Q: What surface does the binder cover on this LEA type 2 family protein from a Leptospiraceae bacterium?

The target sequence is MTRRSAQILICLALLGSVSCAIRQARENLRNCEFDLEGLQLLGYSLSAVQLQVNVGIRNPNESEVVLDRMDFKVFAEGDEIGTGQNEGRTEIAPGQRAVVPLRVNATLGALGTALFRSLTAGGAIQLRVEGTAYIETILGELPVPFTIEEEALPKS

The starting minibinder is QPGFDPEKYYRENPEKVEEFGREVIEAAFEVGEEEFRDRIYELARKYGMEDFAEEAAKAYMLLFKLKEQSQ

A: Mostly a hydrophobic helical face of the target, from Leu108 to Thr120, and a strand from Leu39 to Tyr44. The binder's first, second and fourth helices cover them. All structures and outcomes here are computed, and none has been checked by experiment.

Q: What do the binder swaps F4L and L66S do?

A: The variant is predicted to bind more tightly and becomes the incumbent. In the opening loop, Leu4 gives up the phenylalanine's contact with target Leu119. On helix 4, Ser66 trades target Leu39 for Gln40 and Lys155, still hydrogen-bonding to Leu41's backbone. Binder Phe52 and Ala59 pick up hydrophobic contacts, which may help, but neither swap is isolated.

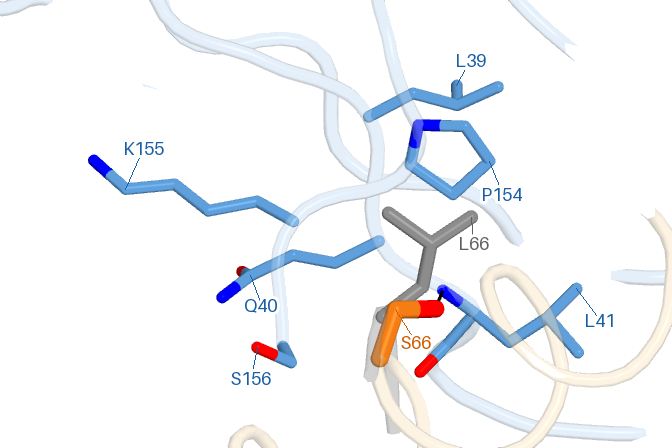
L66S near target Leu39, Gln40 and Leu41, with the old side chain gray, the new one orange and target residues blue. Throughout, dashed lines are the polar contacts of just the one model drawn; the discussion ignores those that don't recur across predictions.

Q: And M49Q with A59S, both on helix 4?

A: It ranks lower. The binder shifts, and Gln49 meets target Leu119 and Thr120, whereas methionine lay against Phe116. Ser59 exchanges target Leu115 for a hydrogen bond to Ile125's backbone. These polar replacements probably suit the oily surface less well.

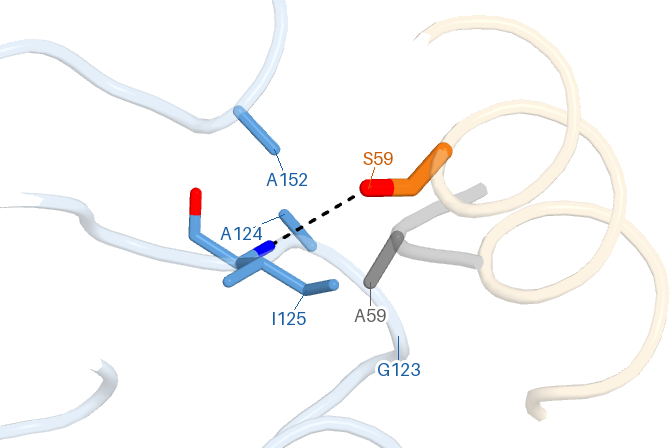
A59S near target Gly123 and Ile125, with the old binder laid onto the new pose.

Q: What about G21W and R22V on helix 2?

A: A large predicted loss, with no reliable placement of the binder. Gly21 only grazes target Leu108, Gly112 and Thr113, but tryptophan may not fit where the helices approach. Valine also removes the long Arg22 side chain from target Leu108 and Gly109.

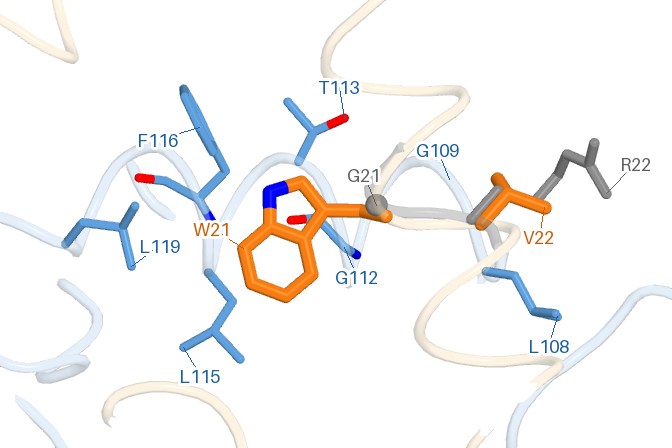
G21W and R22V on the earlier pose, near target Leu108, Gly112 and Thr113.

Q: How does M49P with A59L fare?

A: It ranks far lower, and its position is uncertain. Proline could disrupt helix 4 where Met49 meets target Phe116, while leucine could overfill Ala59's space beside target Leu115.

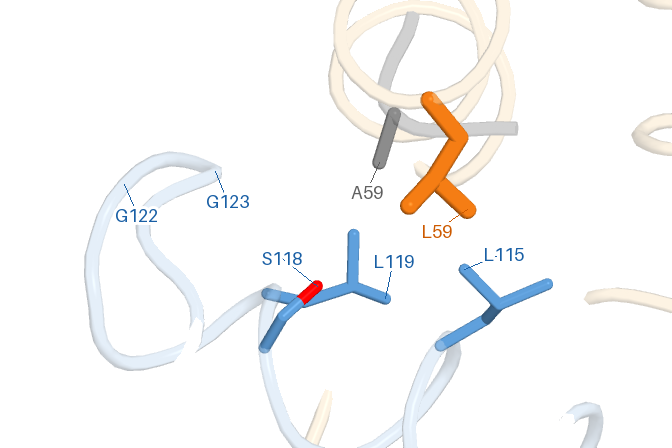
A59L near target Leu115, Ser118 and Leu119.

Q: Suppose the swaps are F29K and Y60F?

A: Predicted binding is far weaker, with no dependable arrangement. Lysine puts a charge where the binder's helix 2 ring covers target Leu41, Gly43, Tyr44 and Val49. Phe60 lacks the hydroxyl that bonds to target Gly112's backbone. Either could matter.

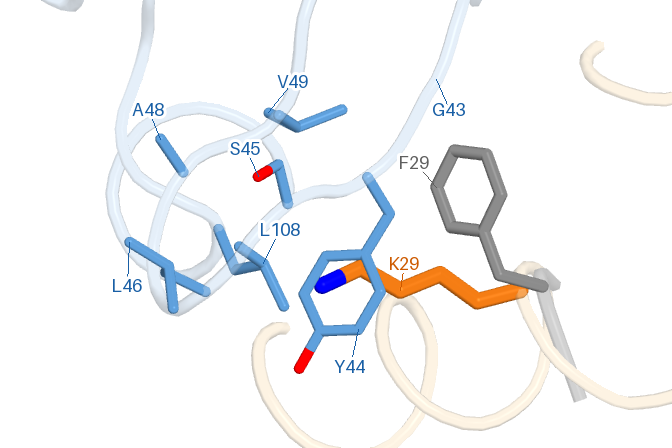
F29K on the earlier pose, near target Gly43, Tyr44 and Val49.

Q: What happens with E18D and L63F?

A: This variant ranks far lower and has no clear docking position. Binder Leu63 nestles among target Leu41, Leu111, Leu115 and Pro154, where a rigid ring may be too bulky. The shorter Asp18 might also fall short of target Gly109, which glutamate touches.

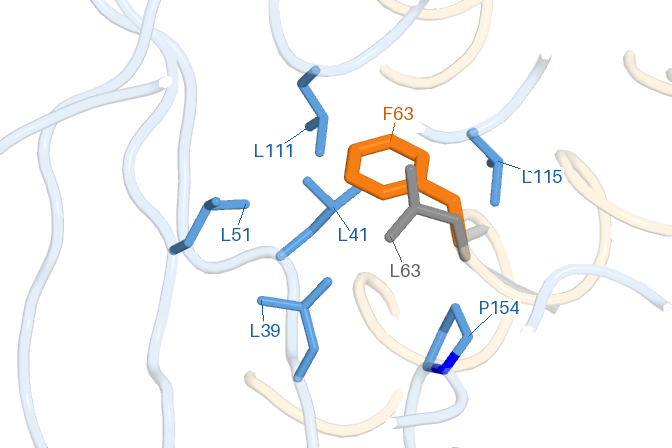
L63F on the earlier pose, near target Leu41, Leu111 and Leu115.

Q: And G21H with L62F?

A: The predicted loss is large, and the complex cannot be modelled with confidence. Histidine adds a ring facing the target helix, while phenylalanine enlarges the residue resting against target Pro154. Crowding is plausible at either site.

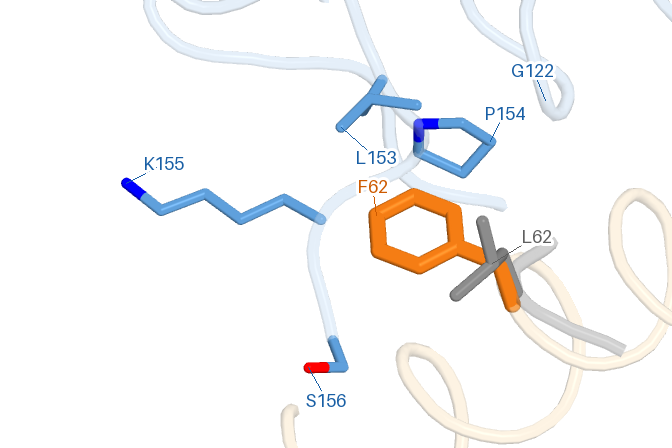
L62F on the earlier pose, near target Gly122 and Pro154.

Q: What if G21W comes with K65S?

A: It ranks far lower, without a trustworthy placement. Binder Lys65 has no lasting target contact in the incumbent, so suspicion falls on tryptophan crowding the target helix near Gly112.

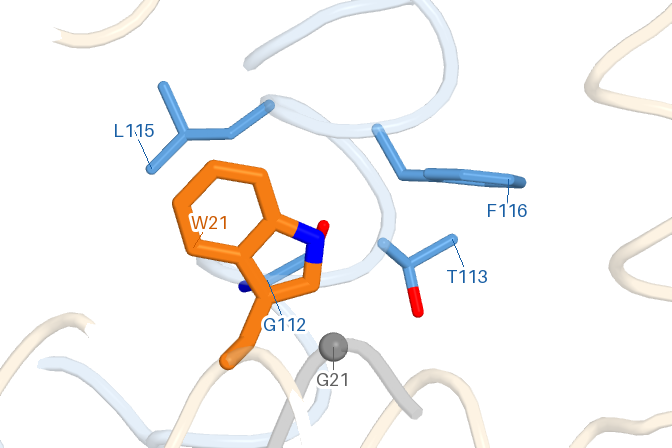
G21W near target Gly112, Thr113 and Phe116.

Q: How about L62N and S66M on helix 4?

A: This is a predicted gain, and the variant becomes the incumbent. Asn62 keeps the contact with target Pro154 and adds a hydrogen bond to Gly123's backbone. Met66 reaches target Leu39 and Ile125 and pairs backbone to backbone with Leu41. An amide beside an exposed loop and a flexible hydrophobe among nonpolar residues both look well matched, though their shares are unknown.

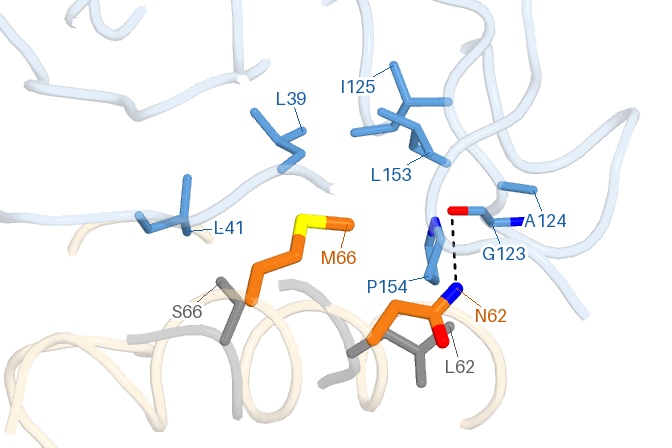
S66M and L62N near target Leu39, Leu41, Gly123 and Ile125.

Q: What comes of Y10Q and F52I?

A: The variant is predicted to bind far more weakly. On helix 1, Gln10 still touches target Thr113 and hydrogen-bonds to Arg117, but binder Glu7 loses its salt bridge to that arginine. Ile52 meets target Leu119 instead of Phe116. Removing the broad aromatic faces probably costs more than the new bond returns.

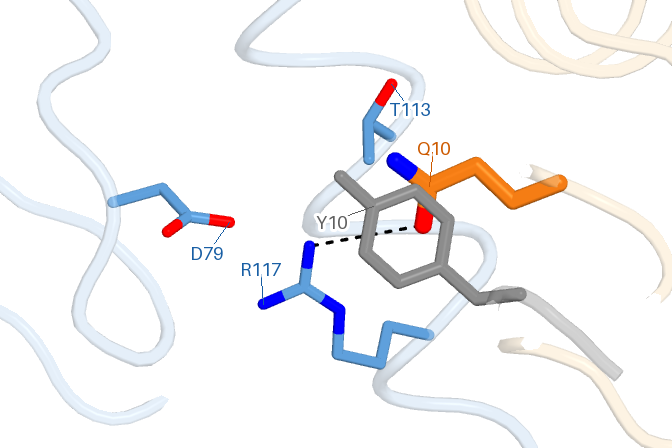
Y10Q near target Asp79, Thr113 and Arg117.

Q: And E7R with F29W?

A: It falls far lower in the ranking. Arg7 forms a salt bridge with target Glu77 but faces the like-charged Arg117, reversing glutamate's situation. Trp29 keeps most of the strand contacts but misses target Leu42, and binder Glu30 loses its hydrogen bond to target Tyr44. Repulsion, a poorer ring fit or both may contribute.

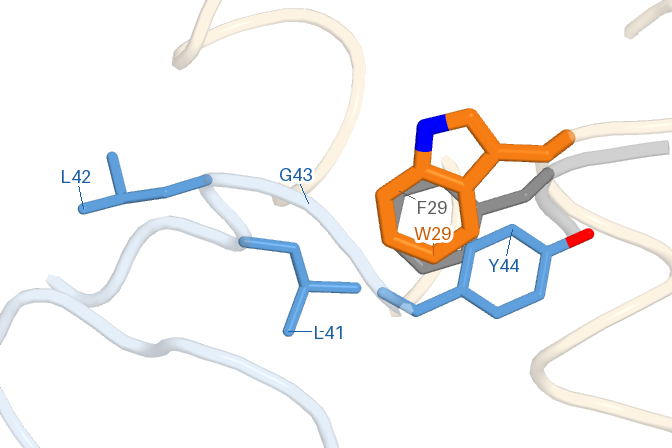
F29W near target Leu41, Leu42, Gly43 and Tyr44.

Q: What do P6S and F29V give?

A: A predicted loss. Ser6 hydrogen-bonds to target Phe116, Arg117 and Thr120 but drops proline's contact with Leu119. Val29 reaches only target Tyr44, and binder Met66 loses its backbone bond to target Leu41. The added polar bonds apparently cannot offset a looser hold on the strand.

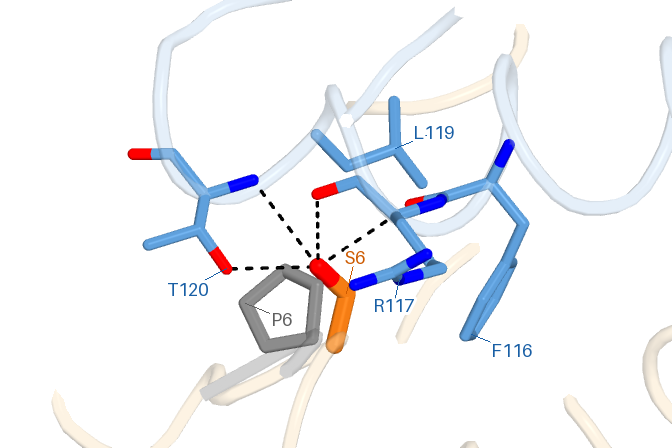
P6S near target Phe116, Arg117 and Thr120.

Q: What about P6F with A56F?

A: It ranks far lower, with no convincing bound geometry. Binder Pro6 and Ala56 both lie against target Leu119, so large rings may compete for space that suits compact residues.

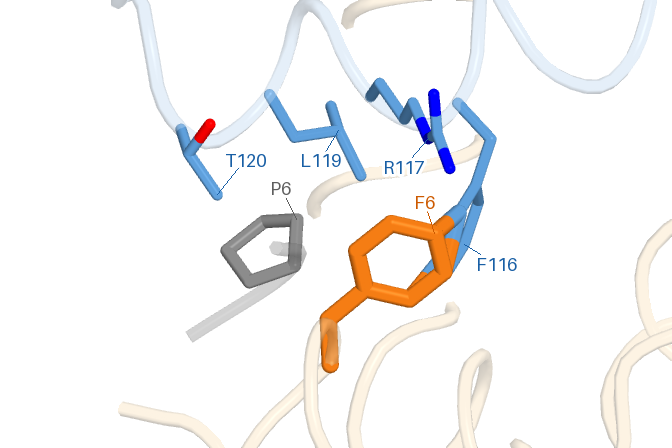
P6F near target Phe116, Leu119 and Thr120.

Q: How do I25V and M66V compare?

A: Weaker binding is predicted. As the binder moves, Val25 on helix 2 keeps target Leu108 but trades Leu111, Gly112 and Leu115 for Leu41 and Tyr44. Val66 holds no stable contact, forfeiting methionine's backbone bond too. The shorter side chains probably lack reach.

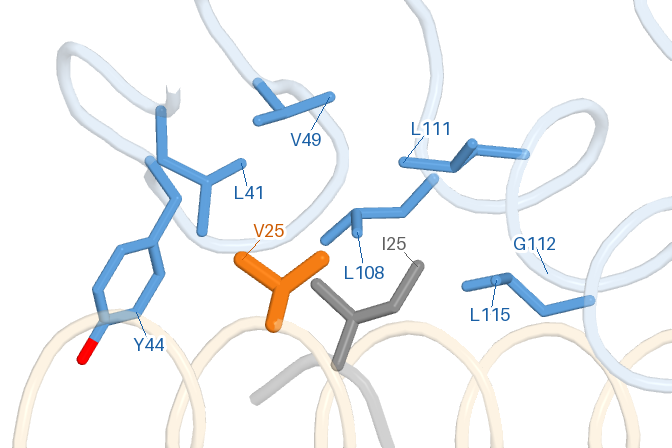
I25V near target Leu41, Leu108, Leu111 and Leu115.

Q: And E7F with A59H?

A: The predicted loss is large, and the binder's location is unresolved. Phe7 cannot make glutamate's salt bridge with target Arg117. His59 may crowd target Leu119, Gly122 and Gly123, which alanine just brushes.

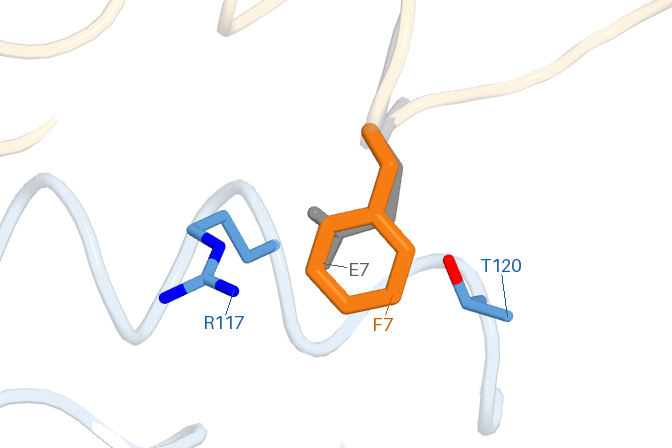
E7F on the earlier pose, near target Arg117 and Thr120.

Q: What happens when M49Q joins Q69E?

A: It ranks lower. The binder shifts, Gln49 again leaves target Phe116 for Leu119 and Thr120, and binder Phe52 loses Phe116 too. Glu69 gives up glutamine's contact with target Gln40. The recurring shift points toward M49Q without proving it responsible.

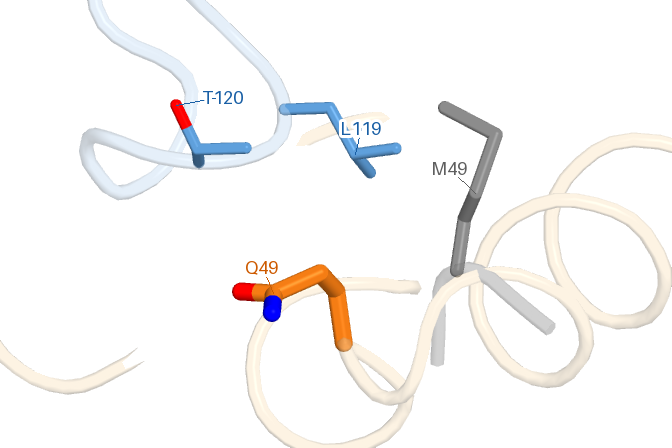
M49Q near target Leu119 and Thr120, with the old binder laid onto the new pose.

Q: And F52N with M66Q?

A: This variant is predicted to bind more weakly. In a displaced binder, Asn52 leaves target Phe116 and bonds to the backbone of Leu119 and Thr120. Gln66 loses methionine's contacts and merely skims target Glu37 and Gly38. Hydrogen bonds again seem a poor exchange for the lost hydrophobic packing.

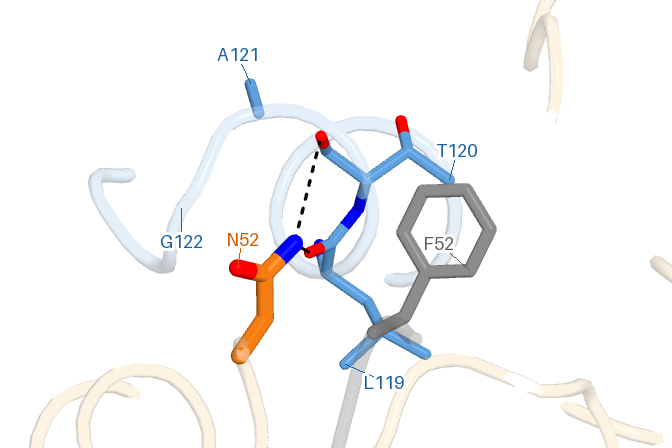
F52N near target Leu119, Thr120 and Gly122, with the old binder laid onto the new pose.

Q: Which design ranks highest overall?

A: The one carrying F4L, L62N and L66M, the last reached by way of serine. It ranks above the start, with a confidently predicted interface.

Its sequence is QPGLDPEKYYRENPEKVEEFGREVIEAAFEVGEEEFRDRIYELARKYGMEDFAEEAAKAYMNLFKMKEQSQ

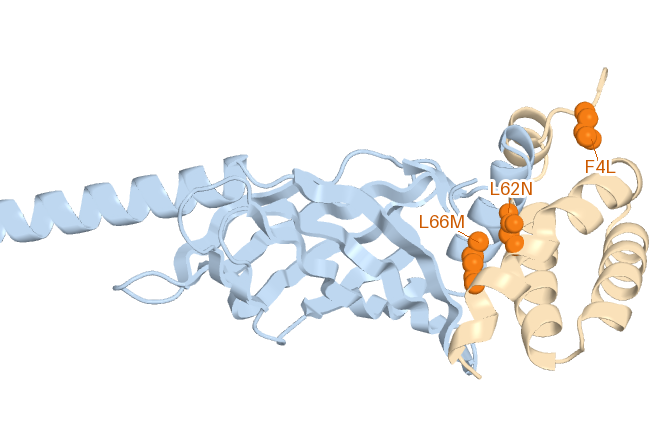
The whole final complex, with the target pale blue, the binder pale orange and side chains that differ from the start as orange spheres.

Q: So what does this target want from a binder?

A: The predictions favor hydrophobic cover on its helix: binder Pro6, Met49 and Phe52 around target Phe116, and binder Ile25, Tyr60 and Leu63 around target Leu115. Along the target strand they favor binder Phe29 and a backbone bond from position 66 to target Leu41, with methionine in the best design. Polar groups suit the edges, with binder Glu7 at target Arg117 beside binder Tyr10, and binder Asn62 at target Gly123.

They argue against bulk at binder positions 21, 56 and 59, rings at 62 and 63, shortening 25 or 29, and polar replacements at 49 or 52. Since every swap comes paired with another, each single-position preference remains an inference.